The target is the ricin B lectin domain-containing protein of Rhizoctonia solani.

Target sequence: MSHDLPTGVYRLKNVRTGTALDLWDGRSGPGTKVQGYQAHGGDNQKWILKWTGIGHEVTFQNLKSKTYIGAPGEIADNVQVVGTNKAVPFILVKAESGYILQVASNGKVLSVRGGESANETPVIFFYSNEADDQKWYFETV

Starting minibinder sequence: RKVVKVTRMVLLEEVYDPETGHTIYLWMREFLDEDGEVIKRHYIYYTVDDNGDLVLEKTEDEIL

This is the structural model for those sequences.
Amino acid sequence: MSHDLPTGVYRLKNVRTGTALDLWDGRSGPGTKVQGYQAHGGDNQKWILKWTGIGHEVTFQNLKSKTYIGAPGEIADNVQVVGTNKAVPFILVKAESGYILQVASNGKVLSVRGGESANETPVIFFYSNEADDQKWYFETV
Amino acid sequence: RKVVKVTRMVLLEEVYDPETGHTIYLWMREFLDEDGEVIKRHYIYYTVDDNGDLVLEKTEDEIL
């Protein structure tokens, strides 16, 4: 089985906003906010995608902090995505533009809150609605 | 009616289509009002491409 997005390091850019998936200041403390932020060359906007070998699951580890895309507790609508030591498994779903990052356990997806392009806009878990603010281009870095 | 809860996605069907050679996965989730009544069911169709990657094929809504 080969994948269009192999295990590797990527910058993720939101299809609607053009902003990057950004770990606030690249900090390693659990609960550090994940946000949309204009793309730059910082390692806090670089994510290691890894195919886990369990089903079709992937995880994302921040290149700078070494923490993972995760949740501060229960994964529910409007909960802000954070860096954590316990990785949340995702399933990648190809869309017409970019990819949807679907939480393997319950089908919630990563979205830029309100589709806003402002720096530090929260990235949240939300129910899938196929809008462009829930879709991400993967750029090799 | 106002949506106050969206349920987790559940897999309803897994169907091989011999015409295309692709498997189709049908997922569904429900949107509930404040009384717990289902307002809408959202159906999501995924296929698996030749690389084994999931692809969003289409969605459909059932309004109740």
């Amino acid at each position: 089985m080969s994948h269009d997005l192999p295990t590797g390091v990527y910058r993720l850019k939101n299809v609607r906003t053009g902003t990057a998936l950004d770990l606030w200041d690249g900090r390693s403390g659990p609960g550090t906010k994940v946000q949309g932020y204009q793309a730059h060359g910082g390692d806090n906007q670089k994510w290691i995608l890894k195919w886990t070998g369990i089903g079709h699951e992937v995880t994302f580890q921040n290149l700078k902090s070494k923490t993972y895309i995760g949740a501060p507790g229960e994964i529910a609508d409007n909960v802000q995505v954070v860096g954590t030591n316990k990785a949340v498994p995702f399933i990648l779903v190809k869309a017409e533009s970019g990819y949807i990052l679907q939480v393997a356990s319950n089908g919630k997806v990563l979205s830029v809150r309100g589709g806003e392009s402002a720096n530090e806009t929260p990235v949240i878990f939300f129910y899938s609605n196929e809008a462009d603010d829930q879709k991400w281009y993967f750029e090799t870095v | 009616r106002k949506v106050v809860k969206v349920t987790r996605m559940v897999l309803l069907e897994e169907v091989y289509d011999p015409e295309t050679g692709h498997t189709i996965y049908l997922w569904m989730r429900e949107f509930l009002d404040e009384d717990g009544e289902v307002i809408k069911r959202h159906y999501i169709y995924y296929t698996v491409d030749d690389n084994g990657d999931l692809v969003l094929e289409k969605t459909e809504d059932e309004i109740l």

All structures and effects on binding described here are computed predictions, not measured results.

## Variant 1: R8N

Binder loop residue R8 rests against target N106. Would R8N be predicted to make a stronger or a weaker candidate than the starting design, our first reference?

Result: Much stronger, it seems, and R8N becomes the reference. N8 still touches N106, while elsewhere binder Y25 gains a hydrogen bond to target H56. The local contacts do not explain so large a gain; perhaps asparagine suits the loop's shape.

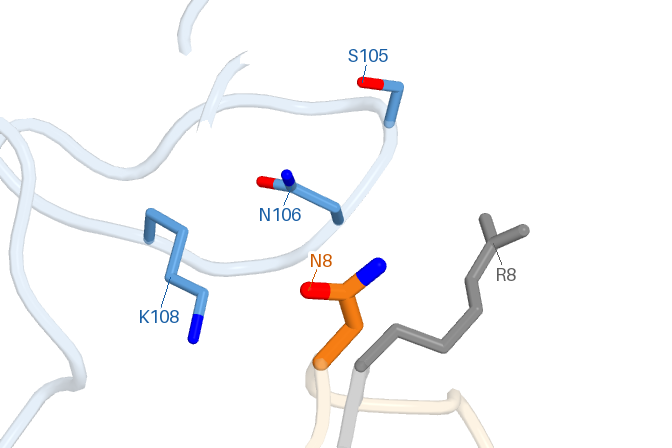
R8N near target S105, N106 and K108, with the old side chain gray, the new one orange and target residues blue. In every panel, a dashed line is a polar contact in that particular model; some don't hold up in repeat predictions, and the text doesn't count them.

## Variant 2: M9L

In the same binder loop, M9 touches target Q102 and G107 and bonds backbone to backbone with N106. How would M9L change predicted engagement?

Result: It leaves engagement about unchanged in the prediction, so M9 stays. Leucine keeps the backbone bond and the G107 contact, suggesting that reaching Q102 from here matters little.

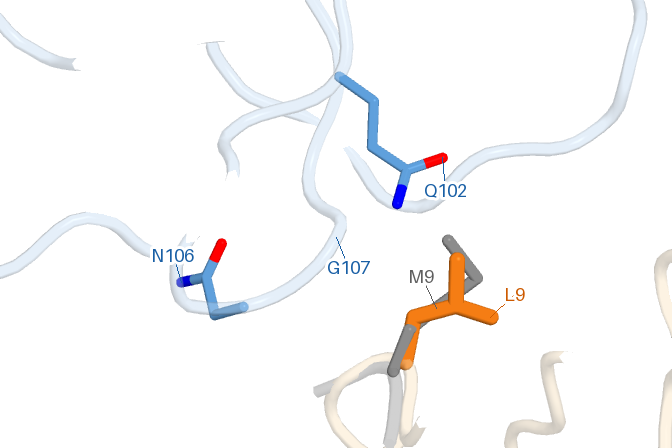
M9L beside target Q102, N106 and G107.

## Variant 3: V55D

V55, in binder strand 5, lies against target K94. Is modelled complex formation favoured or disfavoured by V55D?

Result: Strongly disfavoured. D55 still meets K94, but despite new backbone bonds elsewhere, binder R29 and F31 lose contact with target Y127, and binder H42 loses its bond to target E130. Aspartate, charged and a poor strand former, may unsettle this strand.

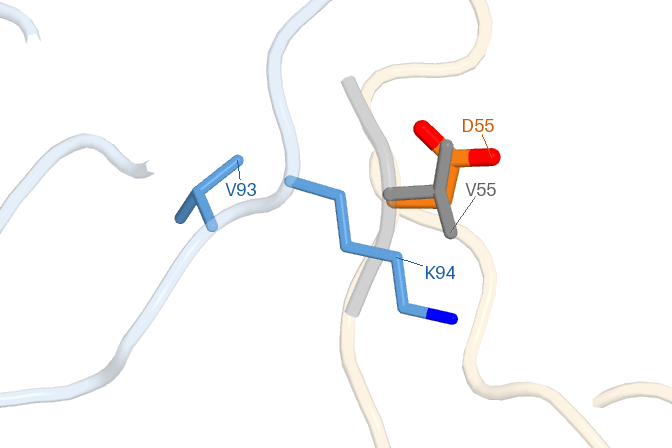
V55D beside target V93 and K94.

## Variant 4: V48T

V48, in binder strand 4, contacts target H56. Relative to the reference, would V48T be expected to raise or lower binding?

Result: Raise it, most likely, and the mutation is carried forward. T48 only grazes H56, so no added contact explains the gain. Threonine may preserve the strand with its branched shape while suiting a partly exposed site better.

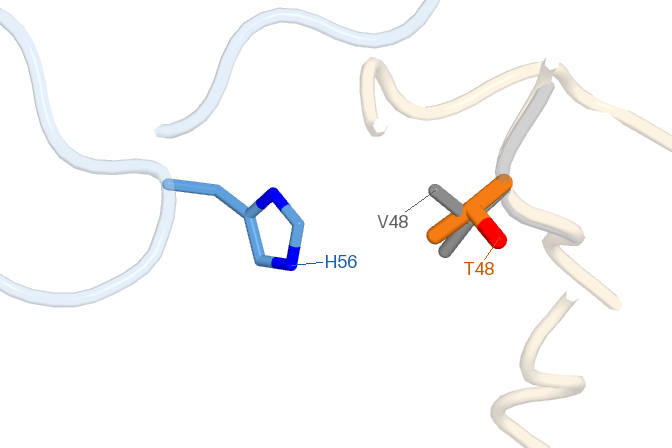
V48T beside target H56.

## Variant 5: N8Y

Binder N8 sits against target N106. Could you check whether N8Y gives the target a stronger predicted partner than the reference?

Result: No, a weaker one is predicted. Tyrosine keeps the N106 contact, touches target K108 and hydrogen-bonds to target E74. These additions apparently fail to replace what asparagine offers the loop.

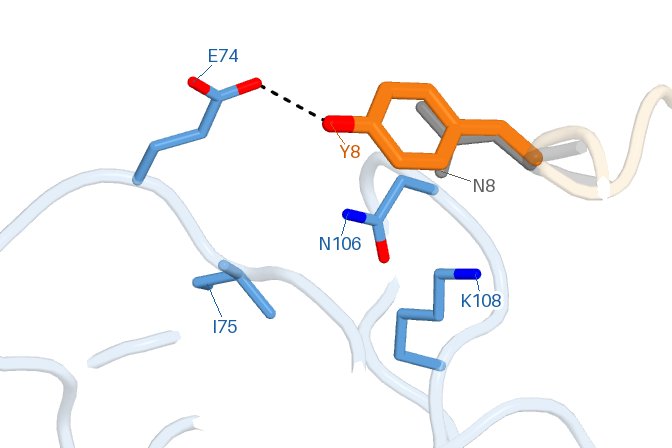
N8Y near target E74, I75, N106 and K108.

## Variant 6: L54H

L54, in binder strand 5, nestles against target H56, I91 and V93 and pairs with the backbone of K94. Would you expect L54H to make a better or a worse binder?

Result: A worse binder, by prediction. Histidine retains those contacts, but binder Y25 loses its bond to H56. A polar ring probably fits the hydrophobic I91 and V93 less well than leucine does.

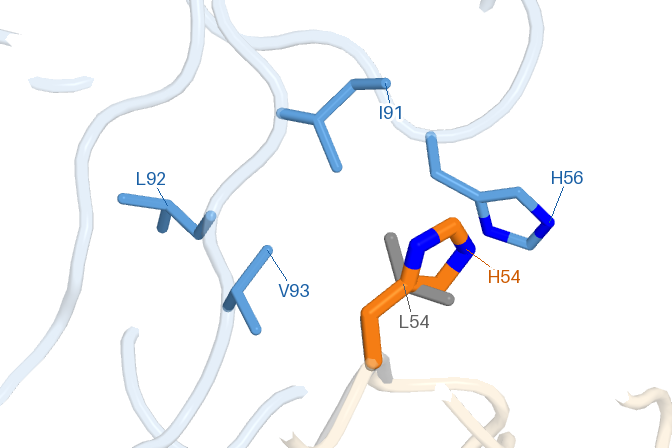
L54H beside target H56, I91 and V93.

## Variant 7: N8T

The reference still has N8 against target N106. Would the N8T variant be a stronger or a weaker predicted candidate?

Result: Weaker, it seems. Threonine also touches N106, but the backbone of binder G52 loses a hydrogen bond to target H56. Being small and polar appears insufficient here; a branched side chain may resist a loop shape that asparagine allows.

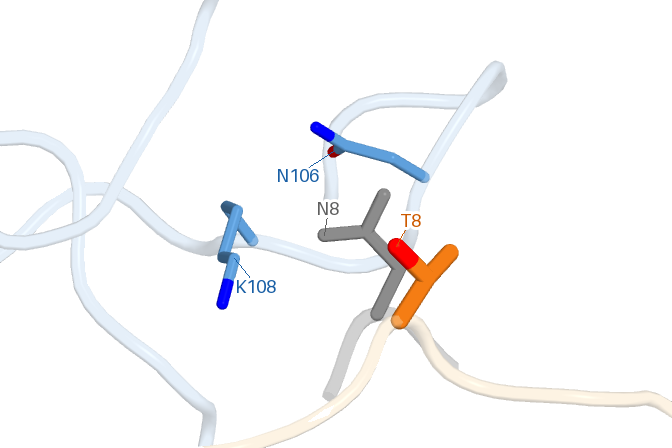
N8T near target N106 and K108.

## Variant 8: D53L

D53, in binder strand 5, hydrogen-bonds to target H3 and the backbone of D4, close to D4's like charge. How would D53L change modelled engagement?

Result: It is predicted to weaken engagement. Leucine touches target S2, D4, K94 and Y99, but those hydrogen bonds vanish, as does the bond from binder N51 to D4. The polar network seems worth more than relief from charge repulsion.

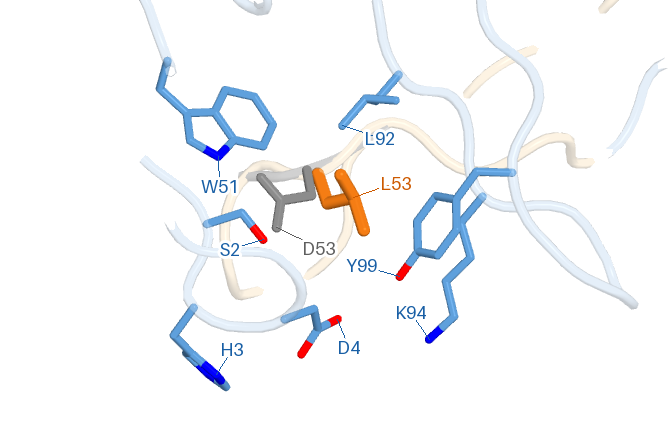
D53L among target S2, H3, D4, K94 and Y99.

## Variant 9: Y46K

Y46, in binder strand 4, lies over target V93 and Q102 and hydrogen-bonds to the latter. Is predicted complex formation favoured or disfavoured by Y46K?

Result: Heavily disfavoured. The binder can no longer be placed reliably, so its new contacts are unknown. A flexible, charged lysine presumably cannot replace the ring that covers V93.

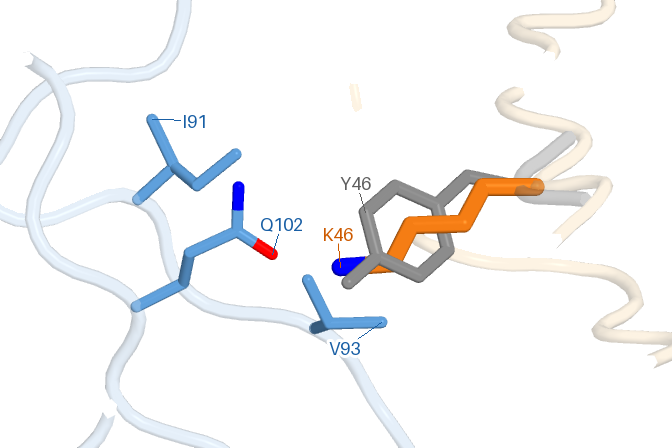
Y46K laid onto the reference pose, near target I91, V93 and Q102.

## Variant 10: L56N

L56, in binder strand 5, bonds backbone to backbone with target K94. Should L56N be expected to raise or lower binding?

Result: Lower it sharply, most likely. The modelled arrangement is too uncertain to read contacts from. Asparagine favours strands less than leucine and may disturb the pairing, since even a backbone bond can depend on the side chain.

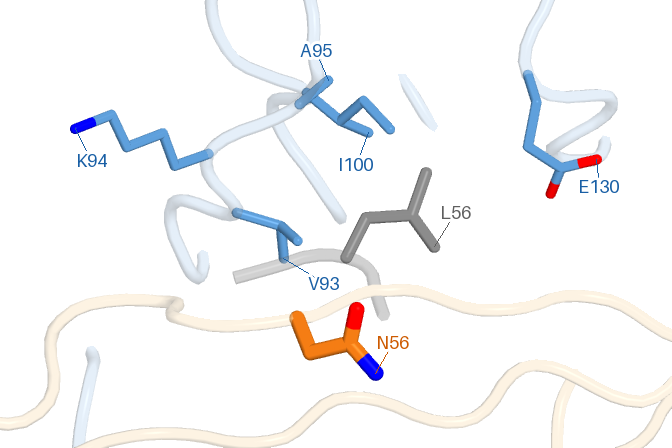
L56N laid onto the reference pose, near target V93, K94, A95, I100 and E130.

## Variant 11: L54F

Binder L54 contacts target H56, I91 and V93. Does L54F offer the target a stronger predicted partner?

Result: No, a weaker one is expected. Phenylalanine keeps these contacts and the backbone bond to target K94, yet binder Y25 again loses its bond to H56. As both polar and nonpolar rings fare worse, shape probably matters beyond hydrophobicity.

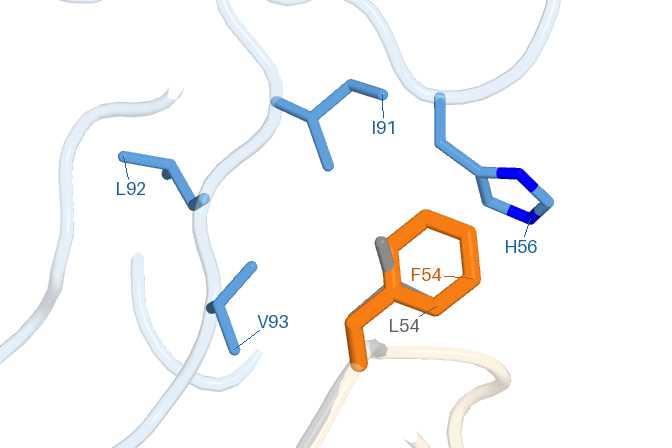
L54F beside target H56, I91 and V93.

## Variant 12: H42K

H42, in binder strand 4, touches and hydrogen-bonds to target E130. Can you judge whether H42K yields a better or a worse binder in the prediction?

Result: Neither; it stays comparable, and H42 is kept. Lysine forms a salt bridge with E130. Binder V6 gains a backbone bond to target K108, while binder R29 loses contact with target Y127. These changes may roughly cancel.

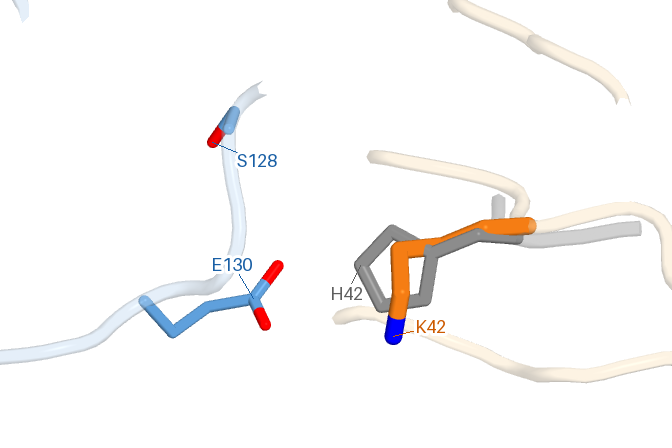
H42K near target S128 and E130.

## Variant 13: V55Q

In the current reference, binder V55 only brushes target V93 and K94. Would V55Q make a stronger or a weaker predicted candidate?

Result: Neither; it seems equivalent, and V55 remains. Glutamine's contacts are just as slight. This suggests that aspartate's earlier cost comes from its charge or poor fit to a strand, rather than from polarity alone.

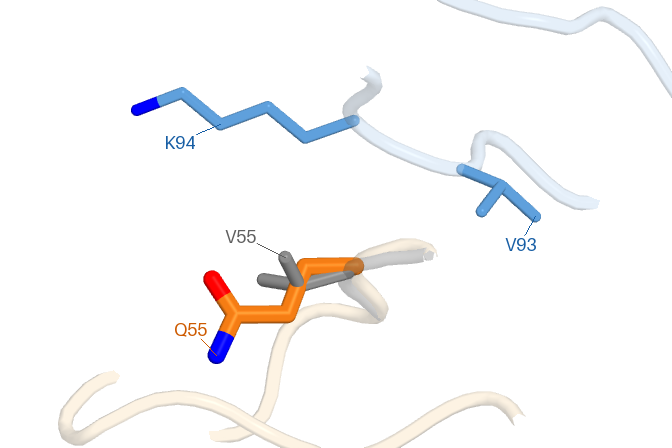
V55Q beside target V93 and K94.

## Variant 14: F31Y

F31, in binder strand 3, leans on target Y127. How would F31Y alter computed engagement?

Result: It leaves predicted engagement much the same, and the reference stands. The ring still meets Y127, and the added hydroxyl appears to find no partner on the target.

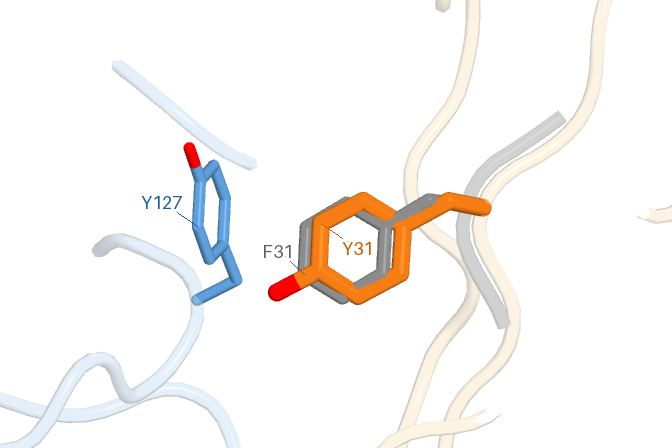
F31Y beside target Y127.

## Variant 15: N8H

Back in the binder loop, N8 touches target N106. Does N8H favour or disfavour modelled complex formation?

Result: It disfavours it. Histidine touches N106 too, so contacts do not explain the drop. With arginine, tyrosine and threonine also trailing asparagine, a preference set by loop geometry remains plausible.

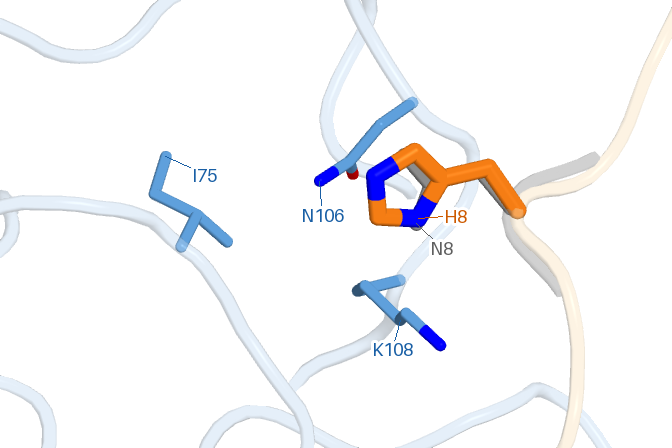
N8H near target I75, N106 and K108.

## Variant 16: R29Q

R29, in binder strand 3, contacts target Y127 and S128 and hydrogen-bonds to the S128 backbone. Would R29Q be expected to raise or lower binding?

Result: Raise it greatly, most likely, and this variant becomes the reference. Glutamine keeps the hydrogen bond but gives up the other contacts, while the backbones of binder V6 and T7 gain bonds to target K108. A shorter, neutral side chain may let that stretch settle closer.

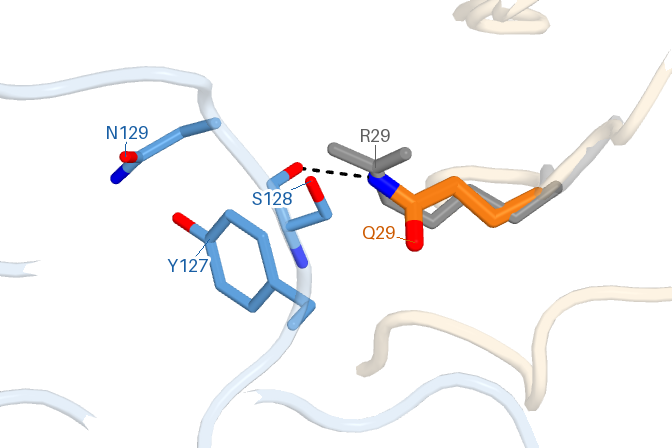
R29Q beside target Y127, S128 and N129.

## Variant 17: Y25F

Y25, in binder strand 3, hydrogen-bonds to target H56. Could you tell whether Y25F gives the target a stronger predicted partner?

Result: No, an equivalent one is predicted, so Y25 stays. Phenylalanine rests against H56 without the bond. That bond therefore seems dispensable, and its loss alone is unlikely to explain the results at binder position 54.

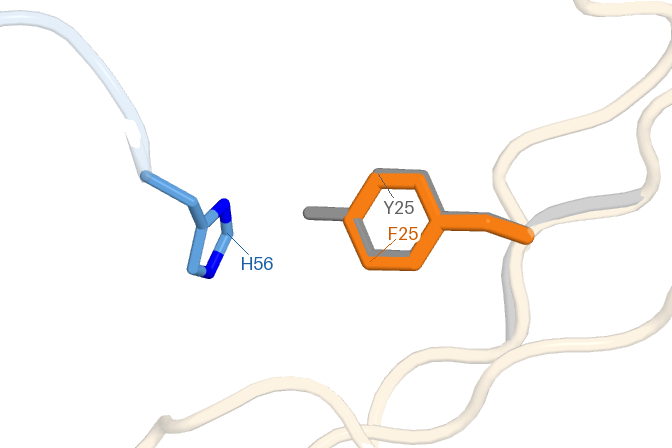
Y25F beside target H56.

## Variant 18: T7N

Binder loop residue T7 bonds through its backbone to target K108. Would you predict that T7N makes a better or a worse binder?

Result: Neither; it is predicted to stay comparable, and T7 is retained. Asparagine scarcely reaches K108, while binder Q29 gains contact with target S128, perhaps offsetting the lost bond.

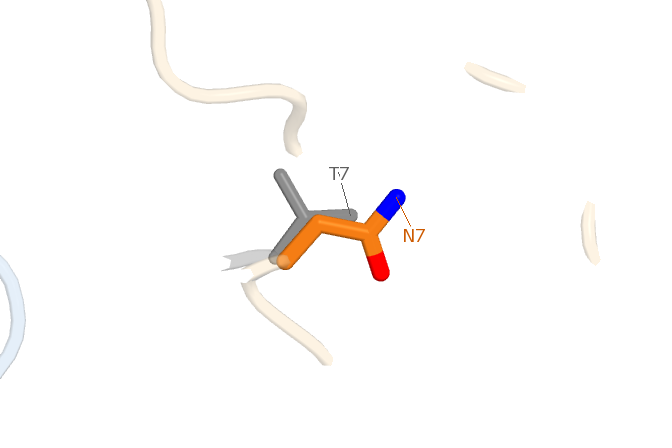
Close-up of T7N, with no target residue near enough to be drawn.

## What this target wants

The best design overall is R8N/R29Q/V48T, which ranks far above the start and has a confidently predicted interface.

Final sequence: RKVVKVTNMVLLEEVYDPETGHTIYLWMQEFLDEDGEVIKRHYIYYTTDDNGDLVLEKTEDEIL

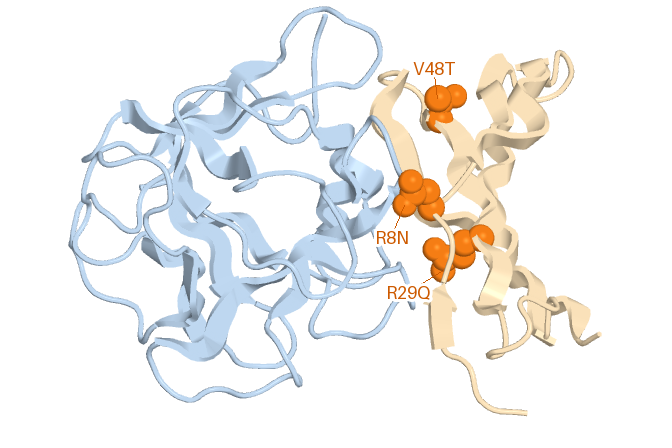
The whole final complex, with the target pale blue, the binder pale orange and the side chains changed by R8N/R29Q/V48T as orange spheres.

The predictions favour a binder strand that pairs with the backbone of target K94 through leucines at 54 and 56. Binder L54 and Y46 cover the hydrophobic patch around target I91 and V93, with the tyrosine also bonding to target Q102. Nearby, binder N51 and D53 supply polar partners for the target's H3 and D4 segment.

The largest predicted gains come from replacing binder arginines with neutral amides: asparagine at 8, beside target N106, and glutamine at 29, bonded to the backbone of target S128. Threonine at binder position 48 also helps. There is more latitude at binder positions 7, 9, 25, 31 and 42, where the replacements tried change little, and position 55 accepts glutamine.

The predictions most strongly disfavour lysine at binder position 46, aspartate at 55 and asparagine at 56. They also argue against rings at 54, leucine at 53 and every tested alternative to asparagine at 8, even when the new side chain touches more of the target.